Biochemist: The target is a putative nickel-responsive regulator: MTYFFHYMRKTRVSATIPEEILRRFDEVCKDLGHKNRSSAISTALYEYIVSNKWIKKKGNIAGAIIITYDHHTRNINEMLTEVQHEYNDIINASLHIHLTHEQCLEIVAVRGEANKIRKLFKNLQSIKGIFSIKFVASA

The starting design is a 70-residue minibinder: RFVVERFDTEGMSPRNRRIGEYLLRLAAEVIDEVVPPDARGFERLAYIVVMRDRETGGPPRTFRATLRRQ

The two are predicted to dock like this:
Amino acid sequence: MTYFFHYMRKTRVSATIPEEILRRFDEVCKDLGHKNRSSAISTALYEYIVSNKWIKKKGNIAGAIIITYDHHTRNINEMLTEVQHEYNDIINASLHIHLTHEQCLEIVAVRGEANKIRKLFKNLQSIKGIFSIKFVASA
Amino acid sequence: RFVVERFDTEGMSPRNRRIGEYLLRLAAEVIDEVVPPDARGFERLAYIVVMRDRETGGPPRTFRATLRRQ
């Protein structure tokens, strides 16, 4: 990965990051053998860009929105249901799993107009209690 | 690590079965990433698939499925 970025212009950036997230990131980087934080961050940013290329797509697309969340958050199940009902025309199926006492997984299969899938994604992302959200395109 | 142990597909169209199988494969992959290999209490995970039947226009249906840890 470091070699991949070798030929790109570099710029300096500073950021304020939650301590726990940075600590966990540094541990992963050590386990993977990254020699410096800058290269590890560059790799992580590149992965983020690639994982979100679907945002620029046009026309009809298909895939799945994958959410993990704190099921103890007040009204989170009601909010998730309400948002999905609003976008019922692009949702083919969903599944829900209790992973732990505190954490749930929900996967929502979608097919439809890319702009409408982006709106669904953003509405889900804004719900308090979401730990992670991502989209996986159907091949 | 996680495999589909049961997926109740009675009354499911071929298209909806394919969608359900897709969801189950994704679920297995995500759970494998999130659940530590040595975590206890994850021998079986049961869940409900809510399926929208766009071919017939009928109401959403629920199907049960179970993932088992190998």

How does it sit?

Structural biologist: Every structure and binding effect we discuss is computed, not measured. The binder's first helix lies across the target's sheet, over target A64, I66, L95, L105 and I107. Its second strand pairs with the target's edge through backbone hydrogen bonds from I48, V50 and R52 to target H96, S94 and N92. This is our first baseline, and only a better design replaces it.

Biochemist: Should L24V with R54M be considered a downgrade?

Structural biologist: No, it is predicted to be a lateral move. Helix position 24 grazes target L95 either way. In the loop, methionine gives up R54's hydrogen bonds to the backbone of target N88 and I91 but rests against target D89 and N92, which may compensate.

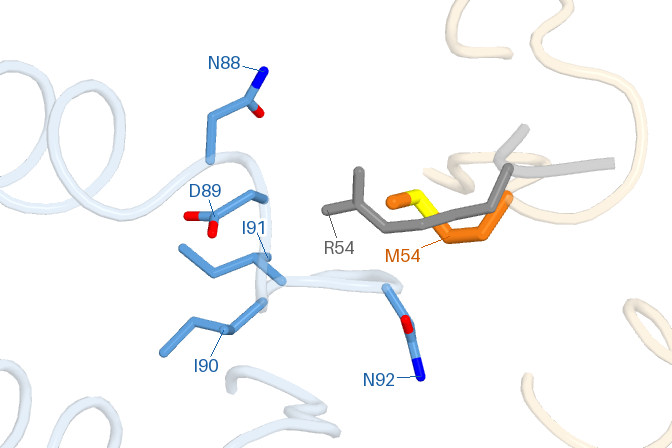
R54M near target N88, D89, I91 and N92, with the old side chain gray, the new one orange and target residues blue. The close-ups each come from a single predicted structure, whose polar contacts are dashed; the text follows the consensus of the predictions, so the two can differ.

Biochemist: Evaluate L23W with M51F: better, worse or equivalent?

Structural biologist: A far worse predicted binder. Helix residue L23 nestles among target A93, S94, L95, I107 and A109, while strand residue M51 meets target A93. The aromatic rings may be too bulky, but no reliable pose emerges to show it.

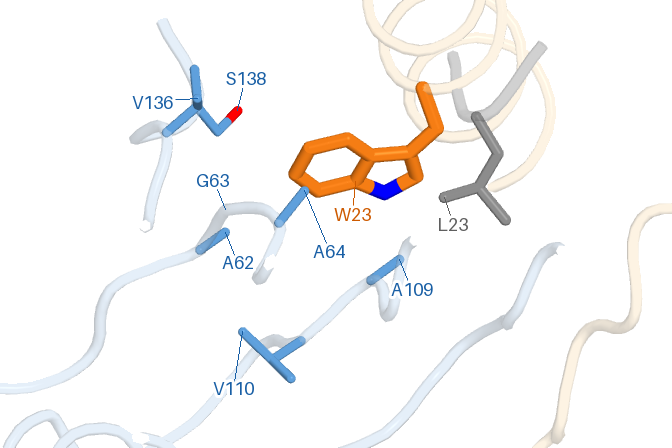
L23W with target A64, A109 and V136.

Biochemist: I'm worried F42L with M51L might wreck binding. Should I be?

Structural biologist: No, predicted binding stays about the same. Leucine at 51 preserves the contact with target A93. Loop position 42 loses its hold on target L99 and T100, suggesting that this packing is dispensable.

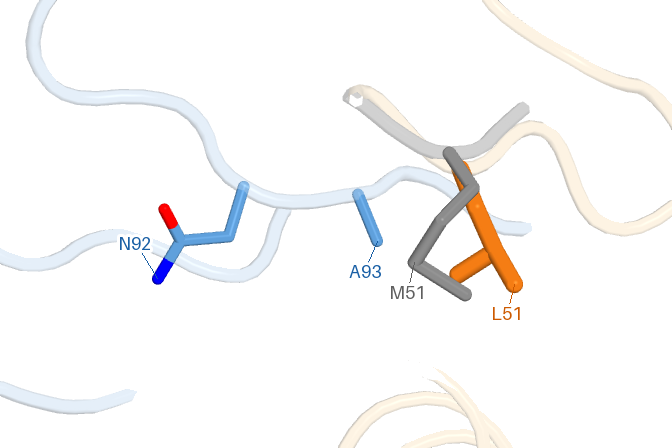
M51L beside target N92 and A93.

Biochemist: How would R52Y with R54W change engagement?

Structural biologist: Modelled engagement is essentially unchanged. Tyrosine keeps the strand pairing and trades a hydrogen bond to target N88 for packing against target A93. Tryptophan loses R54's hydrogen bonds and only skims target I91 and N92. Gains and losses may cancel.

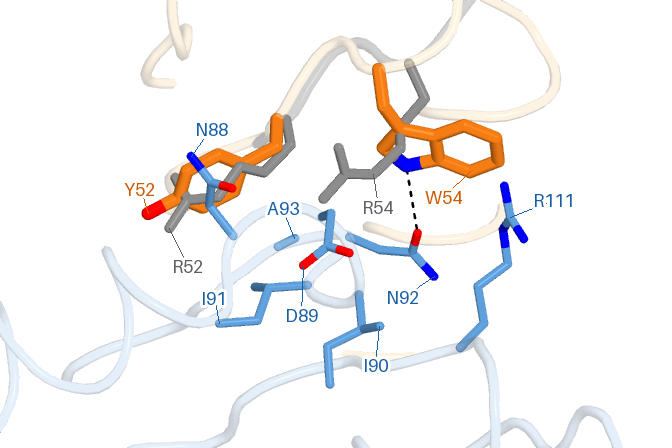
R52Y and R54W around target N88, I91, N92 and A93.

Biochemist: Is A27M with R52Q a step down?

Structural biologist: Yes, a large predicted downgrade. In the baseline, helix residue A27 sits against target L95, and R52 hydrogen-bonds to target N88. This design cannot be placed with confidence, so contacts don't reveal which mutation costs more.

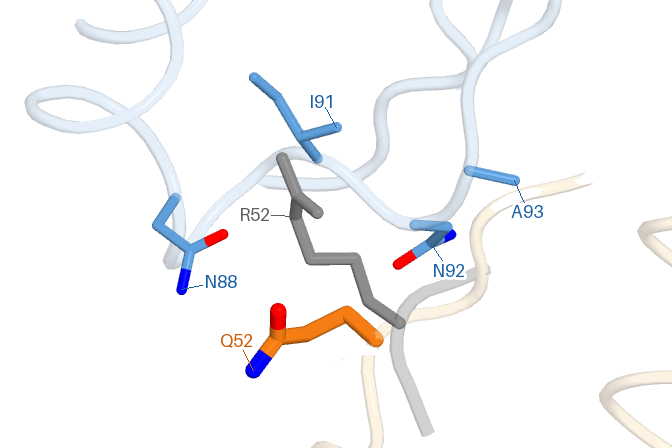
R52Q near target N88, I91 and N92.

Biochemist: How do you rate L23K with V49A?

Structural biologist: Far worse in the prediction, with no dependable pose. Lysine would put a charge where leucine meets hydrophobic target L95 and I107, a likely penalty. Strand residue V49 only brushes target S94 and L95, though shortening it could contribute.

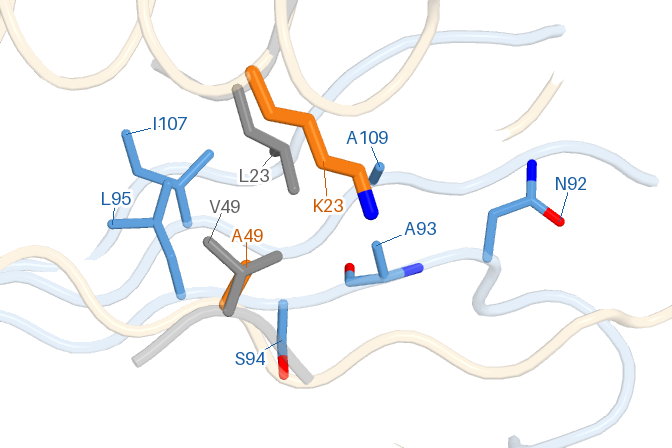
L23K and V49A, laid onto the earlier pose, with target S94, L95 and I107.

Biochemist: Should I worry about L23R with R52K?

Structural biologist: Yes, binding is predicted to worsen greatly, and the placement is uncertain. Arginine at 23 probably pays heavily to shed water in that nonpolar patch. Lysine preserves the charge at 52, but may not reproduce the hydrogen bond to target N88.

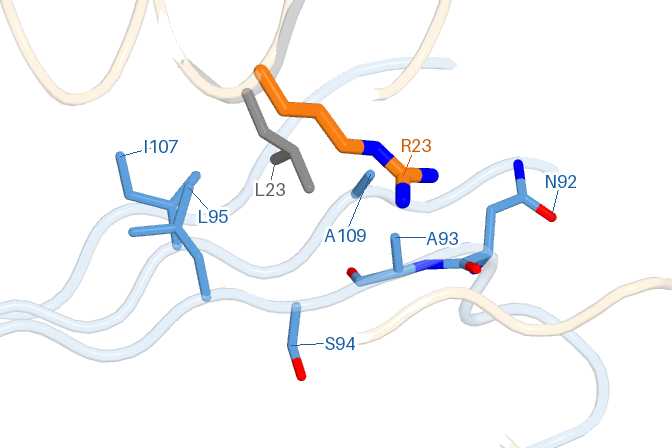
L23R, laid onto the earlier pose, with target L95, I107 and A109.

Biochemist: What does A27Y with I48N do to engagement?

Structural biologist: It sharply weakens modelled engagement, leaving no trustworthy pose. Tyrosine may crowd target L95 where alanine fits. I48 bonds to target H96 through its backbone, and asparagine, a poorer strand former, could unsettle that pairing.

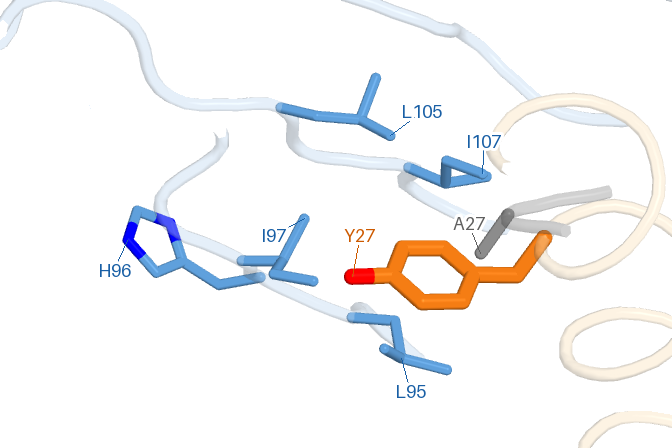
A27Y among target L95, I97, L105 and I107.

Biochemist: Would F42L with I48M count as a downgrade?

Structural biologist: No, a sideways move by prediction. Position 42 goes from packing against target L99 and T100 to grazing the former. M48 makes only light contacts, without the steady backbone bond to target H96. The contacts don't explain why those losses are tolerated.

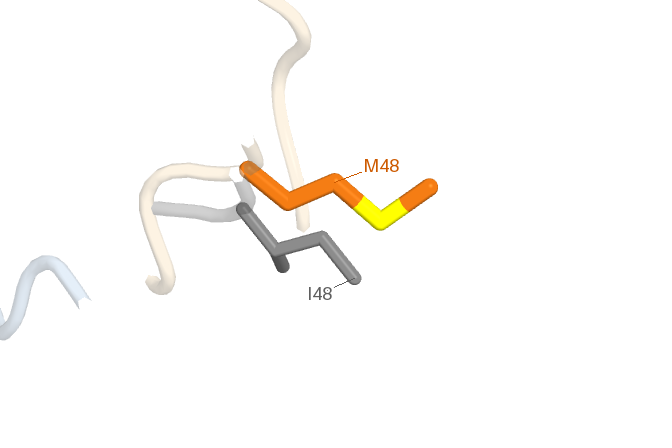
I48M, with no target residue close enough to be drawn.

Biochemist: L26Y with L45A: better, worse or equivalent?

Structural biologist: Predicted to be far worse, with no clear docking. Helix residue L26 leans on target I107, where tyrosine may fit poorly. Strand residue L45 hardly reaches target H98, but alanine there could remove support within the binder.

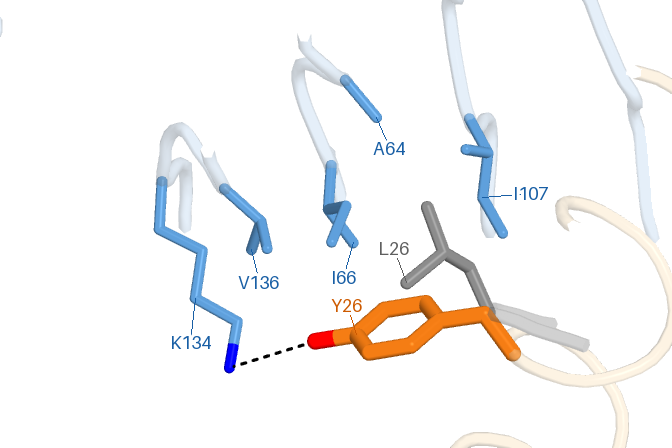
L26Y near target A64, I66 and I107.

Biochemist: Could I19F with E33L wreck binding?

Structural biologist: Yes, a severe loss is predicted. On the baseline helix, I19 rests against target N92 and E33 lightly touches target K134. A rigid ring might crowd the first site, and leucine removes a complementary charge at the second, but the new pose is too uncertain to tell.

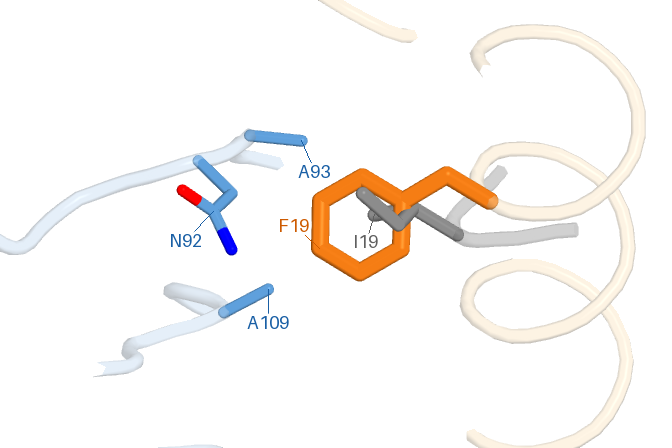
I19F beside target N92, A93 and A109.

Biochemist: How would V30T with V34I affect engagement?

Structural biologist: It strengthens predicted engagement, and both helix mutations enter the baseline. Threonine keeps valine's contact with target L105 but loses target I66. Isoleucine still grazes target L99 and now also target T68, while binder I31 gains packing against target L105. The helix may settle more snugly, though neither mutation can take sole credit.

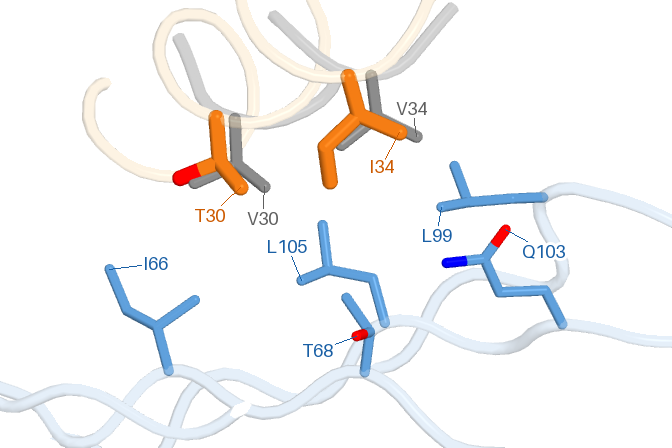
V30T and V34I with target I66, T68, L99 and L105.

Biochemist: Is L23V with I31V a downgrade from that baseline?

Structural biologist: Yes, a predicted downgrade. V23 retains target L95 and I107 but loses target A93, S94 and A109. V31 keeps target L99 and loses target L105. Although I34 now packs against target L99, the shorter side chains seem to underfill the interface.

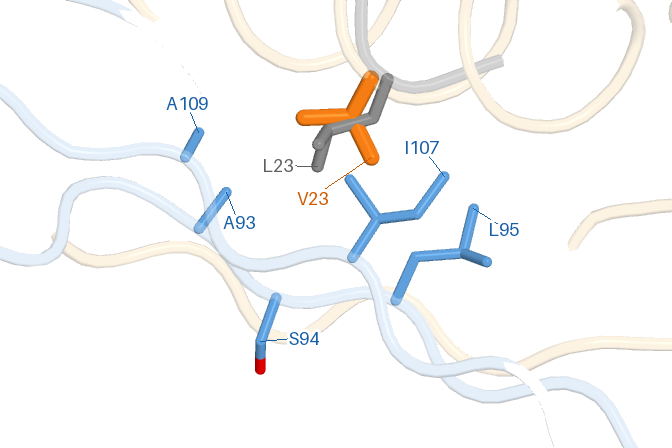
L23V with target A93, L95, I107 and A109.

Biochemist: What is your verdict on Y47A with R52Y?

Structural biologist: A better predicted binder, so both mutations are carried forward. A47 keeps contact with target I97 while releasing target L95. Y52 retains the backbone bond and replaces arginine's hydrogen bond to target N88 with packing across target N88, I91, N92 and A93. That broad contact may help, but R52Y gives no gain alongside R54W, so tyrosine alone may not explain it.

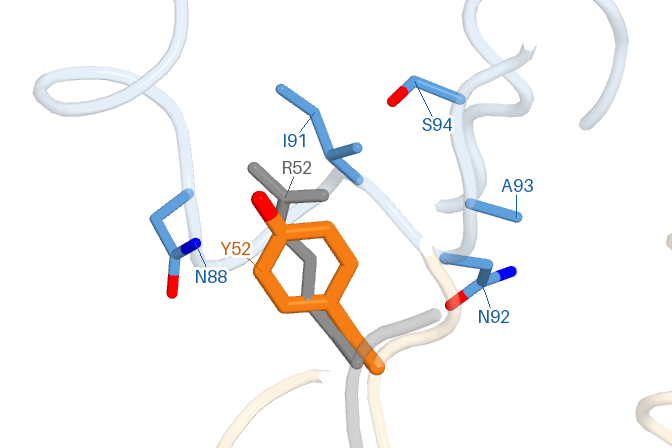
R52Y against target N88, I91, N92 and A93.

Biochemist: Is V50A with L67G cause for concern?

Structural biologist: Yes, expected binding falls steeply. The pose shifts, position 50 loses its backbone bond to target S94, and binder L24 and A27 leave target L95. Position 67, on the third strand, loses its faint touch on target I97. Alanine and glycine favor strands less, so the binder's sheet may loosen.

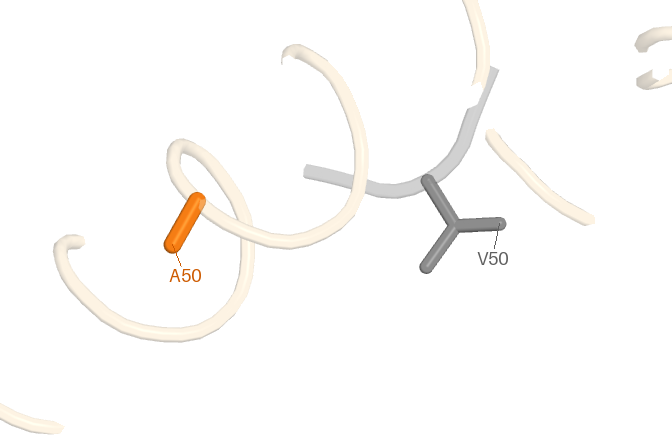
V50A, with the old binder laid onto the new pose and no target residue near enough to draw.

Biochemist: How does engagement respond to L23Y with L24I?

Structural biologist: It weakens in the model. Position 24 still meets target L95, but Y23 lies against target A64 and A109, abandoning target A93, S94, L95 and I107. The ring apparently cannot use leucine's seat.

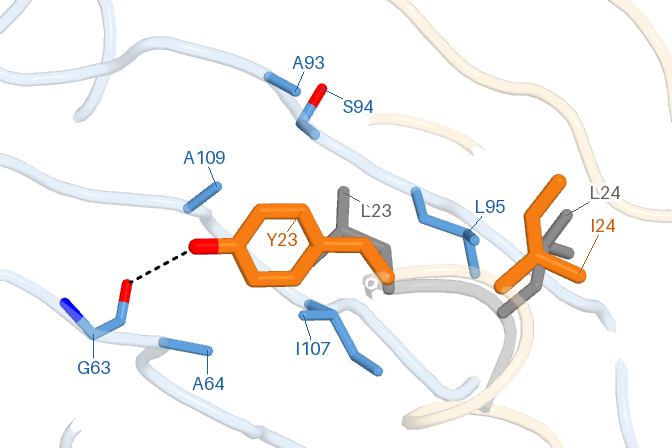
L23Y and L24I near target A64, L95 and A109.

Biochemist: Should we call A27L with Y52Q a downgrade?

Structural biologist: No, a predicted tie, so the baseline stays. L27 reaches beyond target L95 to target I97, L105 and I107, although binder I31 and A47 lose some packing. Q52 covers less surface than tyrosine, but keeps the backbone bond and hydrogen-bonds to target N88. These exchanges may balance.

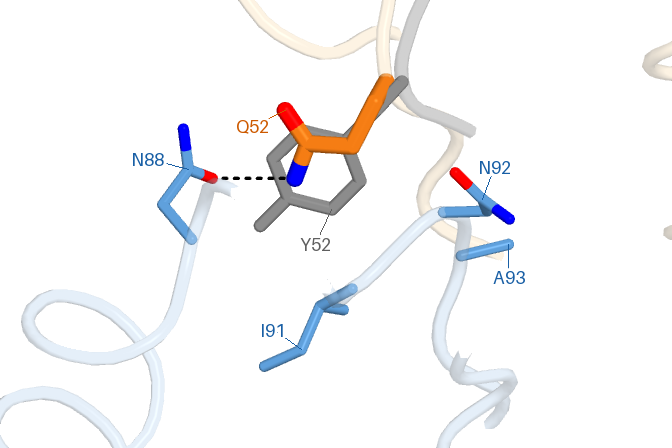
Y52Q beside target N88 and N92.

Biochemist: Evaluate I19T with L45H.

Structural biologist: Equivalent in predicted binding, and not carried forward. Threonine gives up packing against target N92 and merely skims target A93 and A109. Histidine turns leucine's glancing contacts with target I97 and L99 into firmer packing, perhaps offsetting that loss.

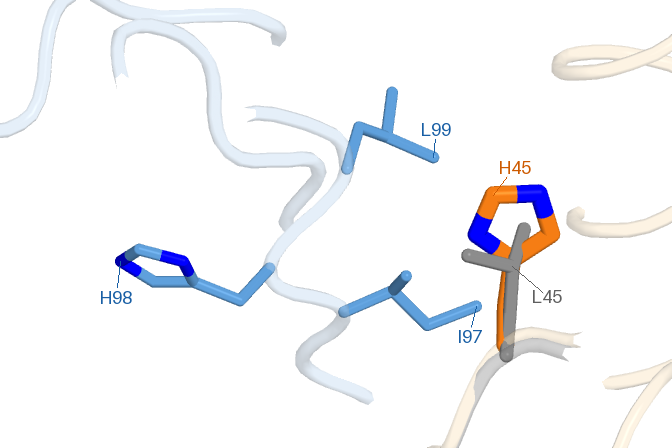
L45H with target I97, H98 and L99.

Biochemist: Should I fear for binding with L23I and V50L?

Structural biologist: Yes, it is predicted to be much worse. The binder adopts a different pose, where I23 retains only target L95. L50 meets target G63 and A109 instead of pairing with target S94. Altered branching may spoil the fit at either position.

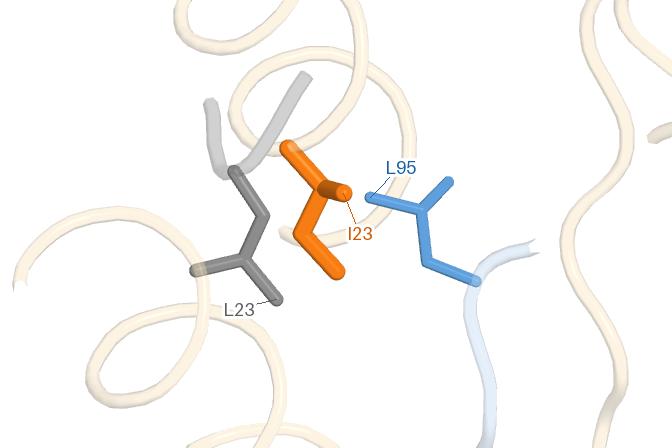
L23I near target L95, with the old binder laid onto the new pose.

Biochemist: Which design is best overall?

Structural biologist: The one carrying V30T, V34I, Y47A and R52Y, predicted to bind far better than the start, with a confidently modelled interface: RFVVERFDTEGMSPRNRRIGEYLLRLAAETIDEIVPPDARGFERLAAIVVMYDRETGGPPRTFRATLRRQ

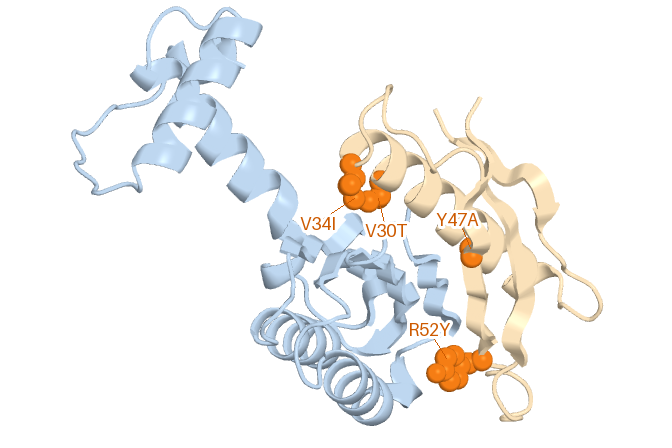
The final complex, with the target pale blue, the binder pale orange and side chains that differ from the start as orange spheres.

Biochemist: So what does this target want from a binder?

Structural biologist: The predictions favor a closely fitted, mostly nonpolar helix face over target L95, L105, I107 and A109. Keep leucine at binder position 23: every design with a shorter, differently branched, aromatic or charged residue there fares worse, although each has a second mutation. Around it, the best design uses L26, A27 and I31, with T30 and I34 as a pair and E33 forming a salt bridge to target K134. Leucine is tolerated at 27, whereas the designs with methionine or tyrosine there do badly.

They also favor a strand whose backbone pairs with target N92, S94 and H96, with valine at 50, and a small A47 together with a broadly packing Y52. Binder positions 42 and 54 appear more forgiving. Avoid charge or aromatic bulk at the center of the helix contact, and be wary of stripping side chains that may support the binder's own sheet.